Talking through a nanobody on a bacterial DUF5659 domain, one edit at a time

Our target was a DUF5659 domain-containing protein from Bacteria, and the binder was a nanobody, a single antibody domain that reaches its target mainly through three loops, CDR1, CDR2 and CDR3.

The target chain, numbered from its first residue, was: MKKPLAFHDIYCVAFADLKGIPIKLTREGNRVIFLLPDEPNTYRVLGEFNNNPSLPLLDFVTHLKKIRAQMIALRG

The nanobody we started from, numbered straight along the chain, was: QVQLQESGGGLVQAGGSLRLSCAASGNISSIDDTGWYRQAPGKEREFVAAIFTNGIPVYADSVKGRFTISRDNAKNTVYLQMNSLKPEDTAVYYCASNFRTYWGQGTQVTVSS

Co-folded model of the target and the binder:
């Protein structure tokens, strides 16, 4: 099993969550990091994010709020 | 805070090559990705290429096969090798990191016919 990708950016992670990429959160010291699968579909989705995609705005906001809540709960 | 400094832009004839550099400083351990974006006059800034922390690159369709993004971790520098340049590649090229969060100042690339 490949080591997961580790990112700090909540916005790309919320987009990935909306696109169905499995997201795990873990603590690294006092910070939360986001873990995504190291596989081709992940890279495609991350590239899509960087290309300024069109999407339903409030669906993205829903995913962002979900990920943010998980992050806050994990930090304590 | 990540600071990014581009270099290597210039004037080149169509069919030529150019290599851009993006040197990172500051909190470099927090970098998630580094990528290149370009903006021609009167147009929106568009994605060119990015490289993720694991070294995997992604490219816009318009540059696949012609451009190569790479990283030198010892120098904290990301490169964009641009081959087979076309007049349509003329733009200001910006380096950005952490999925478009931190930006450099831009470097002009002009491809003459």
């Amino acid at each position: 099993m490949k080591k997961p990708l580790a990112f700090h950016d909540i916005y790309c992670v919320a987009f990935a969550d909306l696109k169905g990429i499995p997201i795990k959160l873990t603590r690294e010291g006092n910070r939360v990091i986001f873990l995504l699968p190291d596989e081709p579909n992940t890279y495609r989705v991350l590239g899509e994010f960087n290309n300024n995609p069109s999407l339903p705005l409030l669906d993205f906001v829903t995913h962002l709020k979900k990920i943010r809540a998980q992050m806050i709960a994990l930090r304590g | 805070q990540v600071q990014l400094q581009e270099s290597g832009g210039g004037l080149v004839q169509a069919g030529g090559s150019l290599r851009l550099s993006c040197a990172a400083s500051g909190n470099i351990s927090s970098i998630d990705d580094t990528g290149w974006y370009r903006q021609a006059p009167g147009k929106e800034r568009e994605f060119v290429a990015a490289i993720f922390t694991n070294g995997i690159p992604v490219y816009a369709d318009s540059v696949k096969g012609r451009f190569t993004i790479s990283r030198d971790n010892a120098k904290n520098t990301v490169y964009l090798q641009m081959n087979s340049l076309k007049p349509e590649d003329t733009a200001v090229y910006y380096c950005a990191s952490n999925f478009r969060t931190y930006w450099g100042q831009g470097t002009q690339v002009t491809v003459s016919s």

No laboratory measurements stood behind any of this; the structures and the binding effects alike were computational predictions.

The site combined two surfaces. One was greasy, with the target's F7, C12, L46 and F49; the other was polar, with its H8, D9, D38 and N50, and its Y43 lay between. In the starting model, the binder's D32 in CDR1 hydrogen-bonded to H8 and to the backbone of H8 and D9. F52 in CDR2 rested on Y43 and L46, F99 in CDR3 filled the greasy patch, and R100 beside it hydrogen-bonded to the backbone of N50. Each candidate below was built on the running best at that moment.

The first candidate carried F to M at position 52, in CDR2. It was predicted to be harmful, and the starting design stayed the running best. F52 had lain against the target's Y43 and L46; M52 kept both and also reached F7. The contacts therefore don't explain the loss.

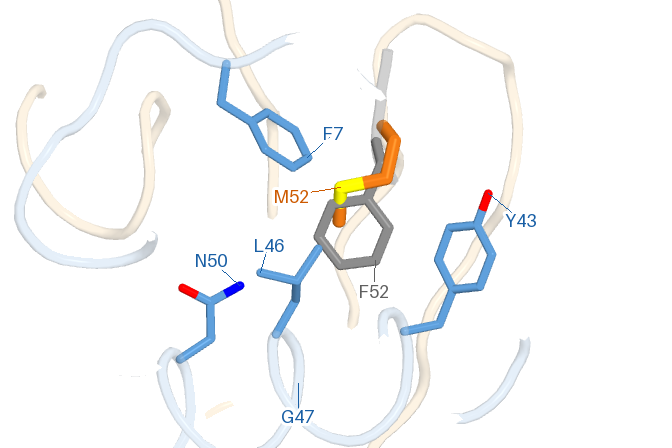
F52M in close-up, with the old side chain in gray, the new one in orange and the target's F7, Y43, L46, G47 and N50 in blue. Only one of the repeated predictions is pictured each time, with dashes for its possible hydrogen bonds; the discussion ignores those that don't recur across predictions.

Next came two edits in CDR3, N to H at 98 and R to S at 100. The pair was expected to hurt binding badly, so neither was kept. The model placed the binder differently: H98 only grazed the target's R68 and I72, and S100 had no lasting contact where R100 had held N50. Serine is much shorter than arginine, which may have contributed, but the two edits were not separated.

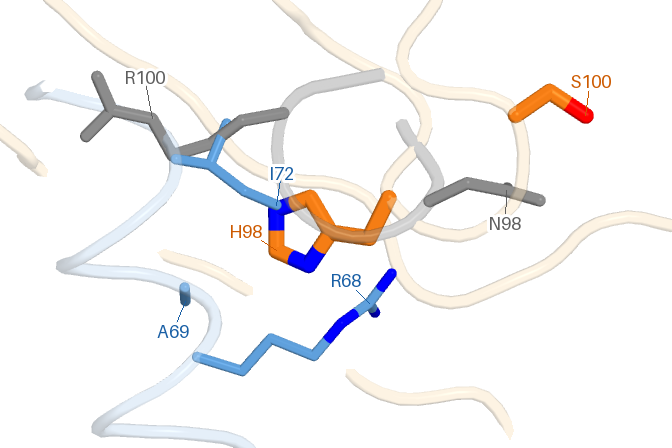
N98H and R100S, with the old binder laid onto the new pose, near the target's R68, A69 and I72.

The third candidate combined S to A at 30, F to I at 52 and T to S at 53. Its predicted binding was about level with the running best, and it was not adopted. A30 lost the backbone hydrogen bond that S30 had made to H8, while I52 and S53 both touched F7. Small gains and losses may have cancelled out.

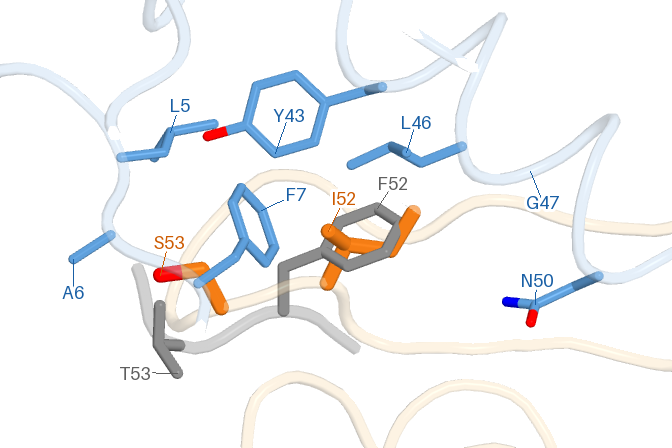
F52I and T53S beside the target's L5, A6, F7, Y43, L46, G47 and N50.

The fourth paired D to K at 32 with R to L at 100. The modelled interaction became far weaker, and the running best stood. D32 had hydrogen-bonded to H8 and to the backbone of H8 and D9; with K32 and L100, the model settled on no reliable placement. Swapping a negative charge for a positive one beside D9 plausibly hurt, though the loss of R100 came with it.

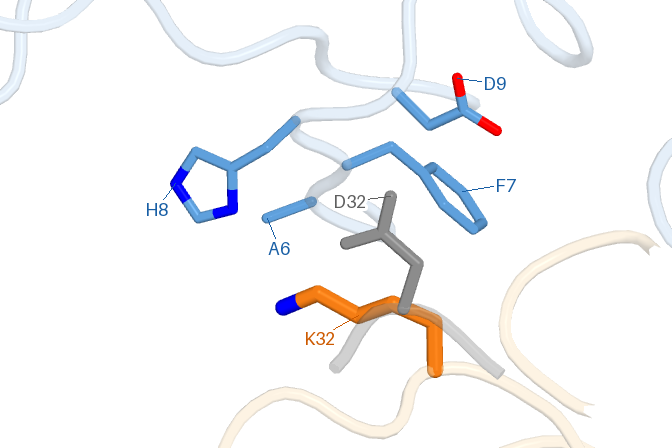
D32K, drawn with the target's A6, F7, H8 and D9.

Then came T to R at 53 with R to F at 100. This candidate was expected to be a weaker binder, and it was dropped. R53 gained a hydrogen bond to the backbone of A6, and F100 lay on F49 and N50. Against that, F100 could not replace the arginine's hydrogen bond to N50, and the bonds from D33 to N50 and from N54 to D38 also vanished. Added greasy contact probably did not repay the lost polar ones.

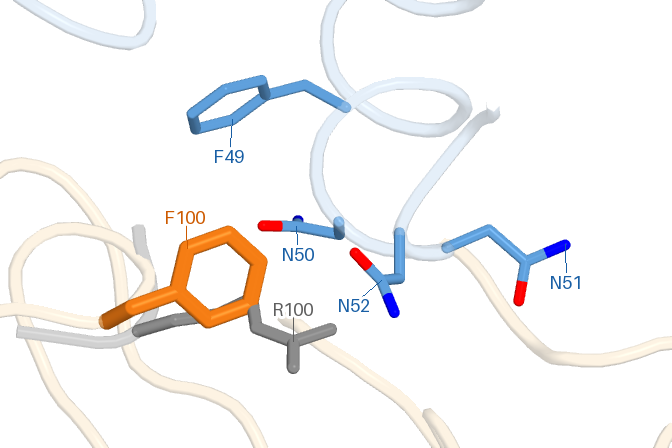
R100F near the target's F49, N50, N51 and N52.

The sixth candidate made three edits: D to N at 32, T to Q at 34 and N to G at 54. It was computed to be strongly unfavorable, and the running best did not change. N32 kept a hydrogen bond to the backbone of H8 but lost those to D9 and to the H8 side chain. G54, with no side chain to offer, gave up N54's bonds to D38 and Y43. Position 34 touched nothing before or after. Lost polar contacts are a likely reason, without saying which edit cost more.

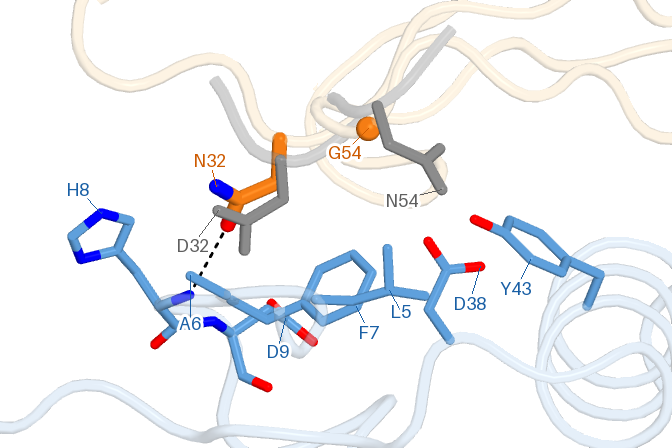
D32N and N54G, with the target's L5, A6, F7, H8, D9, D38 and Y43.

After that, D to N at 33, A to M at 50 and T to A at 53 were tried together. The set was predicted to be harmful, and none was carried forward. D33 had hydrogen-bonded to N50, and N33 did not. M50 did settle against N50, but the S30 bond to H8 and the V58 contact with Y43 disappeared. The extra bulk of M50 may have disturbed its surroundings; the trial cannot isolate it.

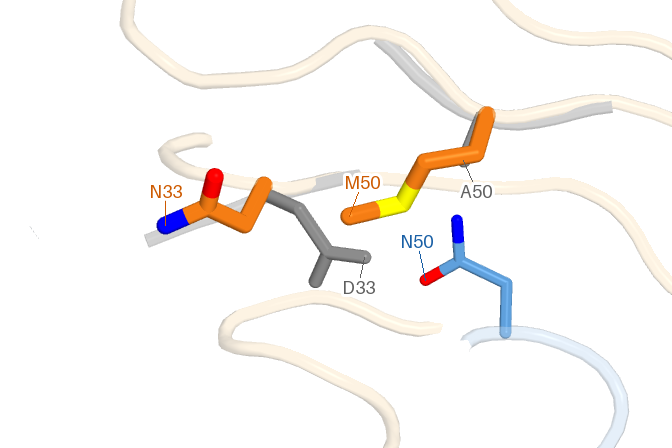
D33N and A50M around the target's N50, with the old binder laid onto the new pose.

The eighth candidate returned to position 32, D to L, with R to T at 100. Binding was expected to be hurt severely, and the starting design remained the running best. Again the model found no dependable placement. Leucine carries neither charge nor hydrogen-bonding groups in its side chain, so it could not replace D32's bonds to H8 and D9, which may explain much of the drop.

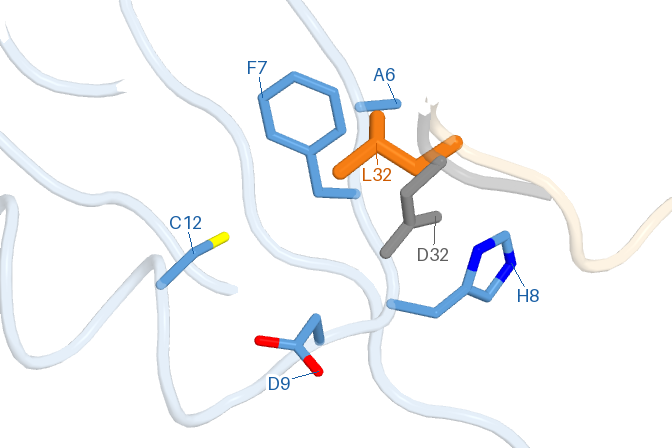
D32L laid onto the earlier design's pose, near the target's A6, F7, H8, D9 and C12.

The ninth was a single edit, F to Y at 52. It was computed to be favorable, and Y52 joined the running best. Y52 kept the contacts with Y43 and L46, added F7, and hydrogen-bonded to N50 and to the backbone of L46 and G47. The likely reason is that tyrosine keeps the aromatic ring and adds a polar hydroxyl.

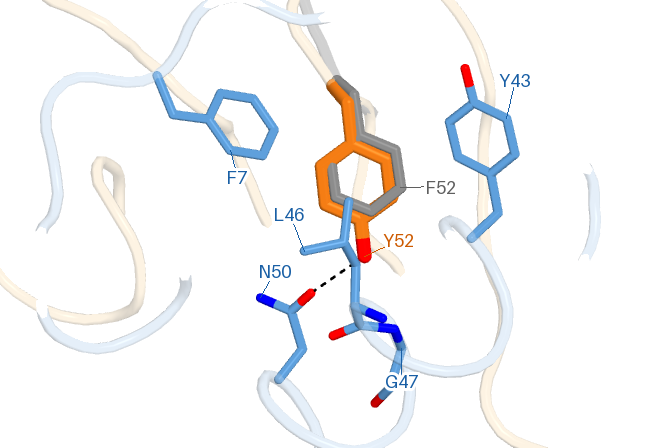
F52Y among the target's F7, Y43, L46, G47 and N50.

On top of Y52 came T to I at 34, I to V at 56 and V to Q at 58. Together they were expected to help, and all three were carried forward. V56 still lay on Y43, and I34 touched nothing. Q58 replaced a purely greasy contact with hydrogen bonds to N50 and to the backbone of Y43 and G47, although D33 and Y37 lost their bonds to N50. Q58's polar side chain may account for the gain, but the edits were not tested apart.

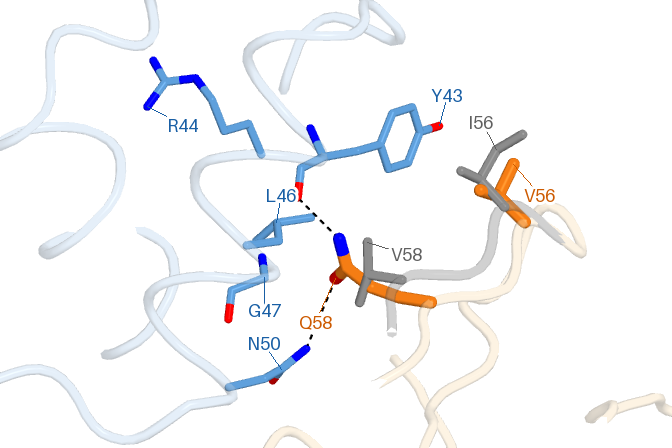
I56V and V58Q near the target's Y43, R44, L46, G47 and N50.

The next candidate put G at 32 in place of D, and R at 54 in place of N. The modelled interaction got much weaker, and both edits were discarded. No trustworthy placement emerged. Glycine removed the acidic side chain that had bonded to H8 and D9, a plausible cause, while R54 replaced the small amide that had bonded to Y43.

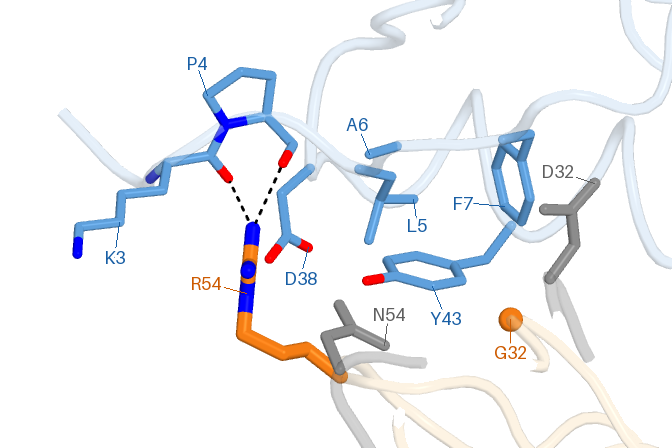
D32G and N54R, with the target's K3, P4, L5, A6, F7, D38 and Y43.

Two tyrosines followed, S to Y at 30 and Q to Y at 58. They were predicted to be neutral together, and the running best kept S30 and Q58. Y30 lay on H8 and R31 and made a backbone hydrogen bond to H8. Y58 kept G47 but lost Q58's hydrogen bonds, while D33 and Y37 regained theirs to N50. The exchange may simply have balanced.

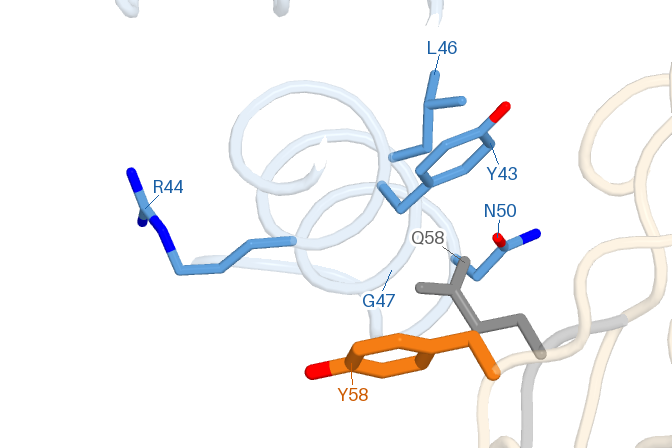
Q58Y beside the target's Y43, R44, L46, G47 and N50.

Then S to L at 30, T to E at 53 and V to G at 56 were combined. The result was expected to be a far weaker binder, so the running best was unchanged. L30 gained contact with H8 and R31. G56, however, had no side chain to rest on Y43, leaving only a backbone hydrogen bond there, and N54 lost its own bond to Y43. The weaker hold on Y43 may have mattered, though E53 cannot be ruled out.

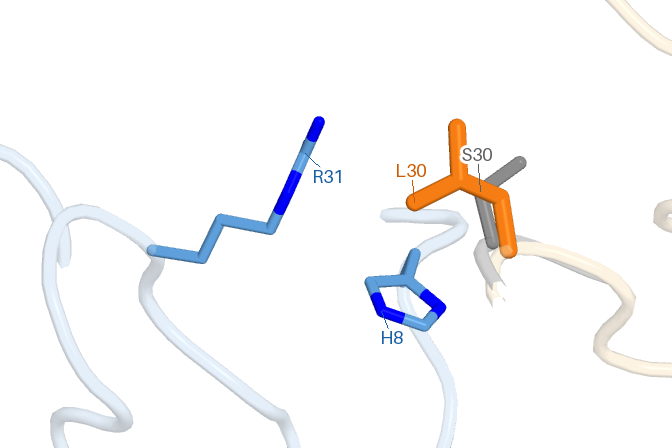
S30L near the target's H8 and R31.

S to E at 30 was next, alone. It was predicted to be harmless but no improvement, and S30 stayed. E30 made a backbone hydrogen bond to H8, while Q58 lost its packing against G47. That trade fits an even result.

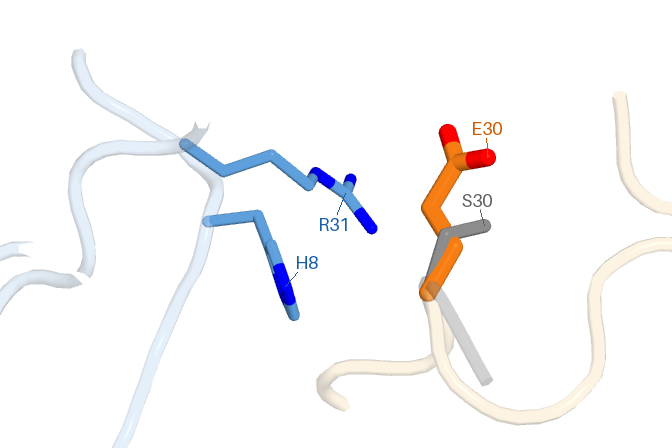
S30E near the target's H8 and R31.

The following candidate changed D to I at 32 and Q to N at 58. It was computed to be highly unfavorable, and neither edit was kept. I32 nestled against A6 and F7 but made none of D32's hydrogen bonds, the binder shifted, and N58 retained only its contact with G47. Losing the charged group at 32 again looks costly, with the edit at 58 as a possible accomplice.

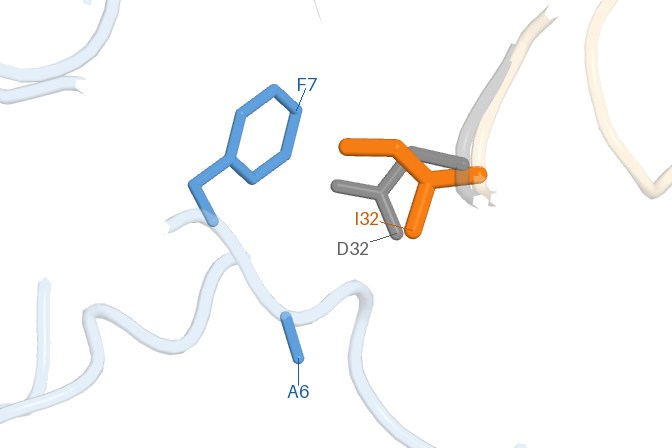
D32I with the target's A6 and F7, the old binder laid onto the new pose.

I to T at 28 was tried by itself. No real change was predicted, and I28 was retained. Neither residue had a lasting contact with the target, which fits the flat result.

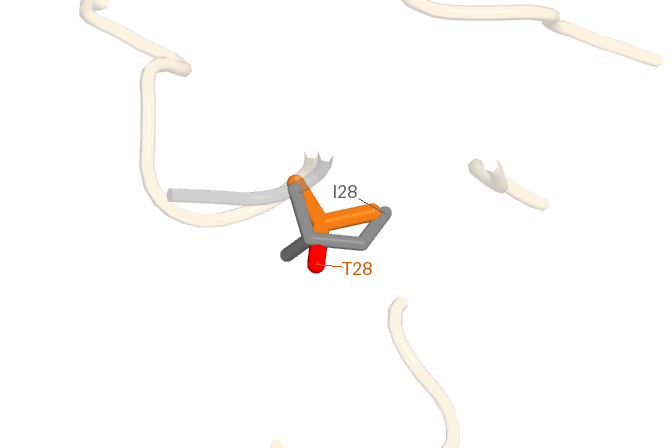
I28T, at a position with no target residue close enough to draw.

Next, S to E at 30 came back, now joined by D to E at 33. The pair was predicted to be helpful, and both edits entered the running best. E30 again made its backbone hydrogen bond to H8; E33, like D33 before it, had no steady contact. Since E30 alone had been neutral, the gain seems to depend on E33, alone or with E30, but the contacts don't show how.

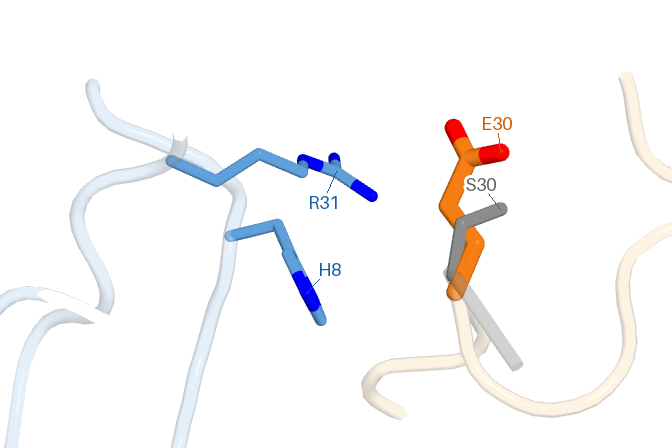
S30E near the target's H8 and R31.

Three edits came next: E to Q at 30, V to Y at 56 and R to L at 100. They were expected to hurt badly, and the running best held. Q30 kept the backbone bond to H8, and Y56 still lay on Y43. L100 lost the bond to the backbone of N50, and F99 lost L46. Leucine's lack of a polar side-chain group is a reasonable suspect.

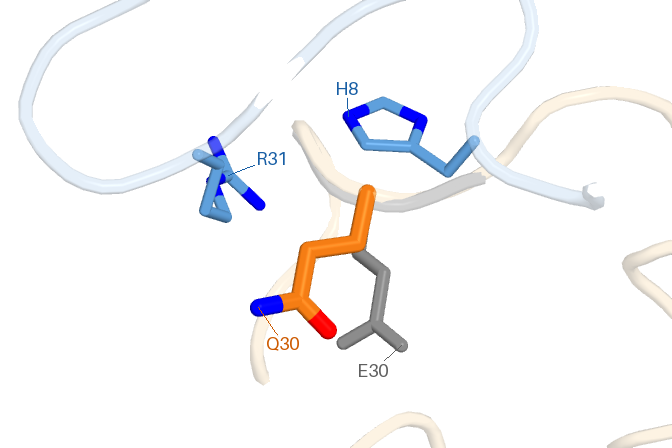
E30Q near the target's H8 and R31.

The last candidate took Y back to F at 52 and changed Q to A at 58. It was predicted to be harmful, and both edits were rejected. F52 lost the hydrogen bond to N50, and A58 lost those to N50 and the backbone of Y43. Two polar side chains had become nonpolar, which probably explains the drop, though not how it divides between them.

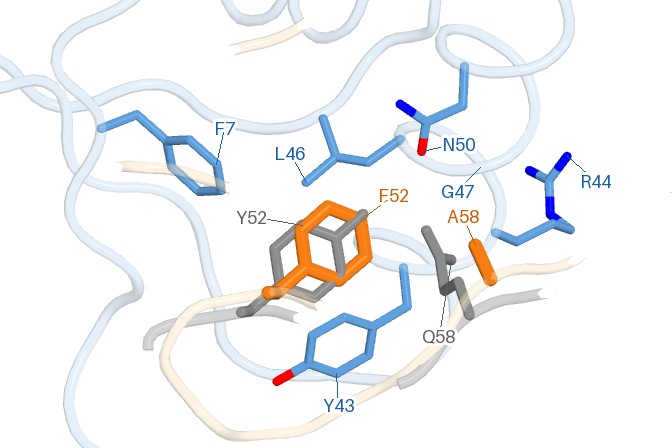
Y52F and Q58A among the target's F7, Y43, R44, L46, G47 and N50.

The overall best was therefore the design carrying S30E, D33E, T34I, F52Y, I56V and V58Q, expected to be a far stronger binder than the start: QVQLQESGGGLVQAGGSLRLSCAASGNISEIDEIGWYRQAPGKEREFVAAIYTNGVPQYADSVKGRFTISRDNAKNTVYLQMNSLKPEDTAVYYCASNFRTYWGQGTQVTVSS

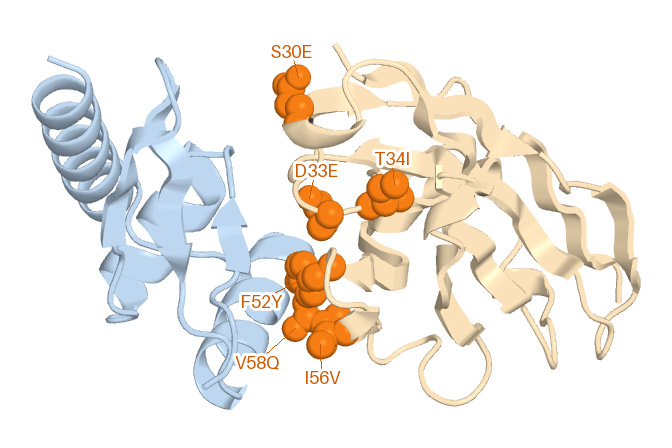
The whole final complex, target in pale blue and binder in pale orange, with the side chains that differ from the start as orange spheres.

What does this target want from a binder? The predictions favor an aspartate at 32, facing H8 and D9. K, N, L, G and I all came with large losses there, though always alongside other edits. They favor tyrosine at 52, the best-supported choice, because it gained when tested alone: an aromatic ring for Y43 and L46, plus a polar group for N50. Arginine at 100 looks worth keeping for the backbone of N50; S, L, F and T all appeared in losing combinations. F99 was never varied, but it filled the greasy patch throughout.

Around these, a small polar N54 suits D38 and Y43, and a modest greasy V56 suits Y43. Q58 bonds well, yet Y58 broke even in its pair, so glutamine is not strictly required. Position 30 is tolerant, and E33 seems useful for reasons the contacts leave open. The predictions advise against removing the acid at 32, giving up the polar reach of 52 and 100, or counting on extra greasy contact to make up for lost hydrogen bonds.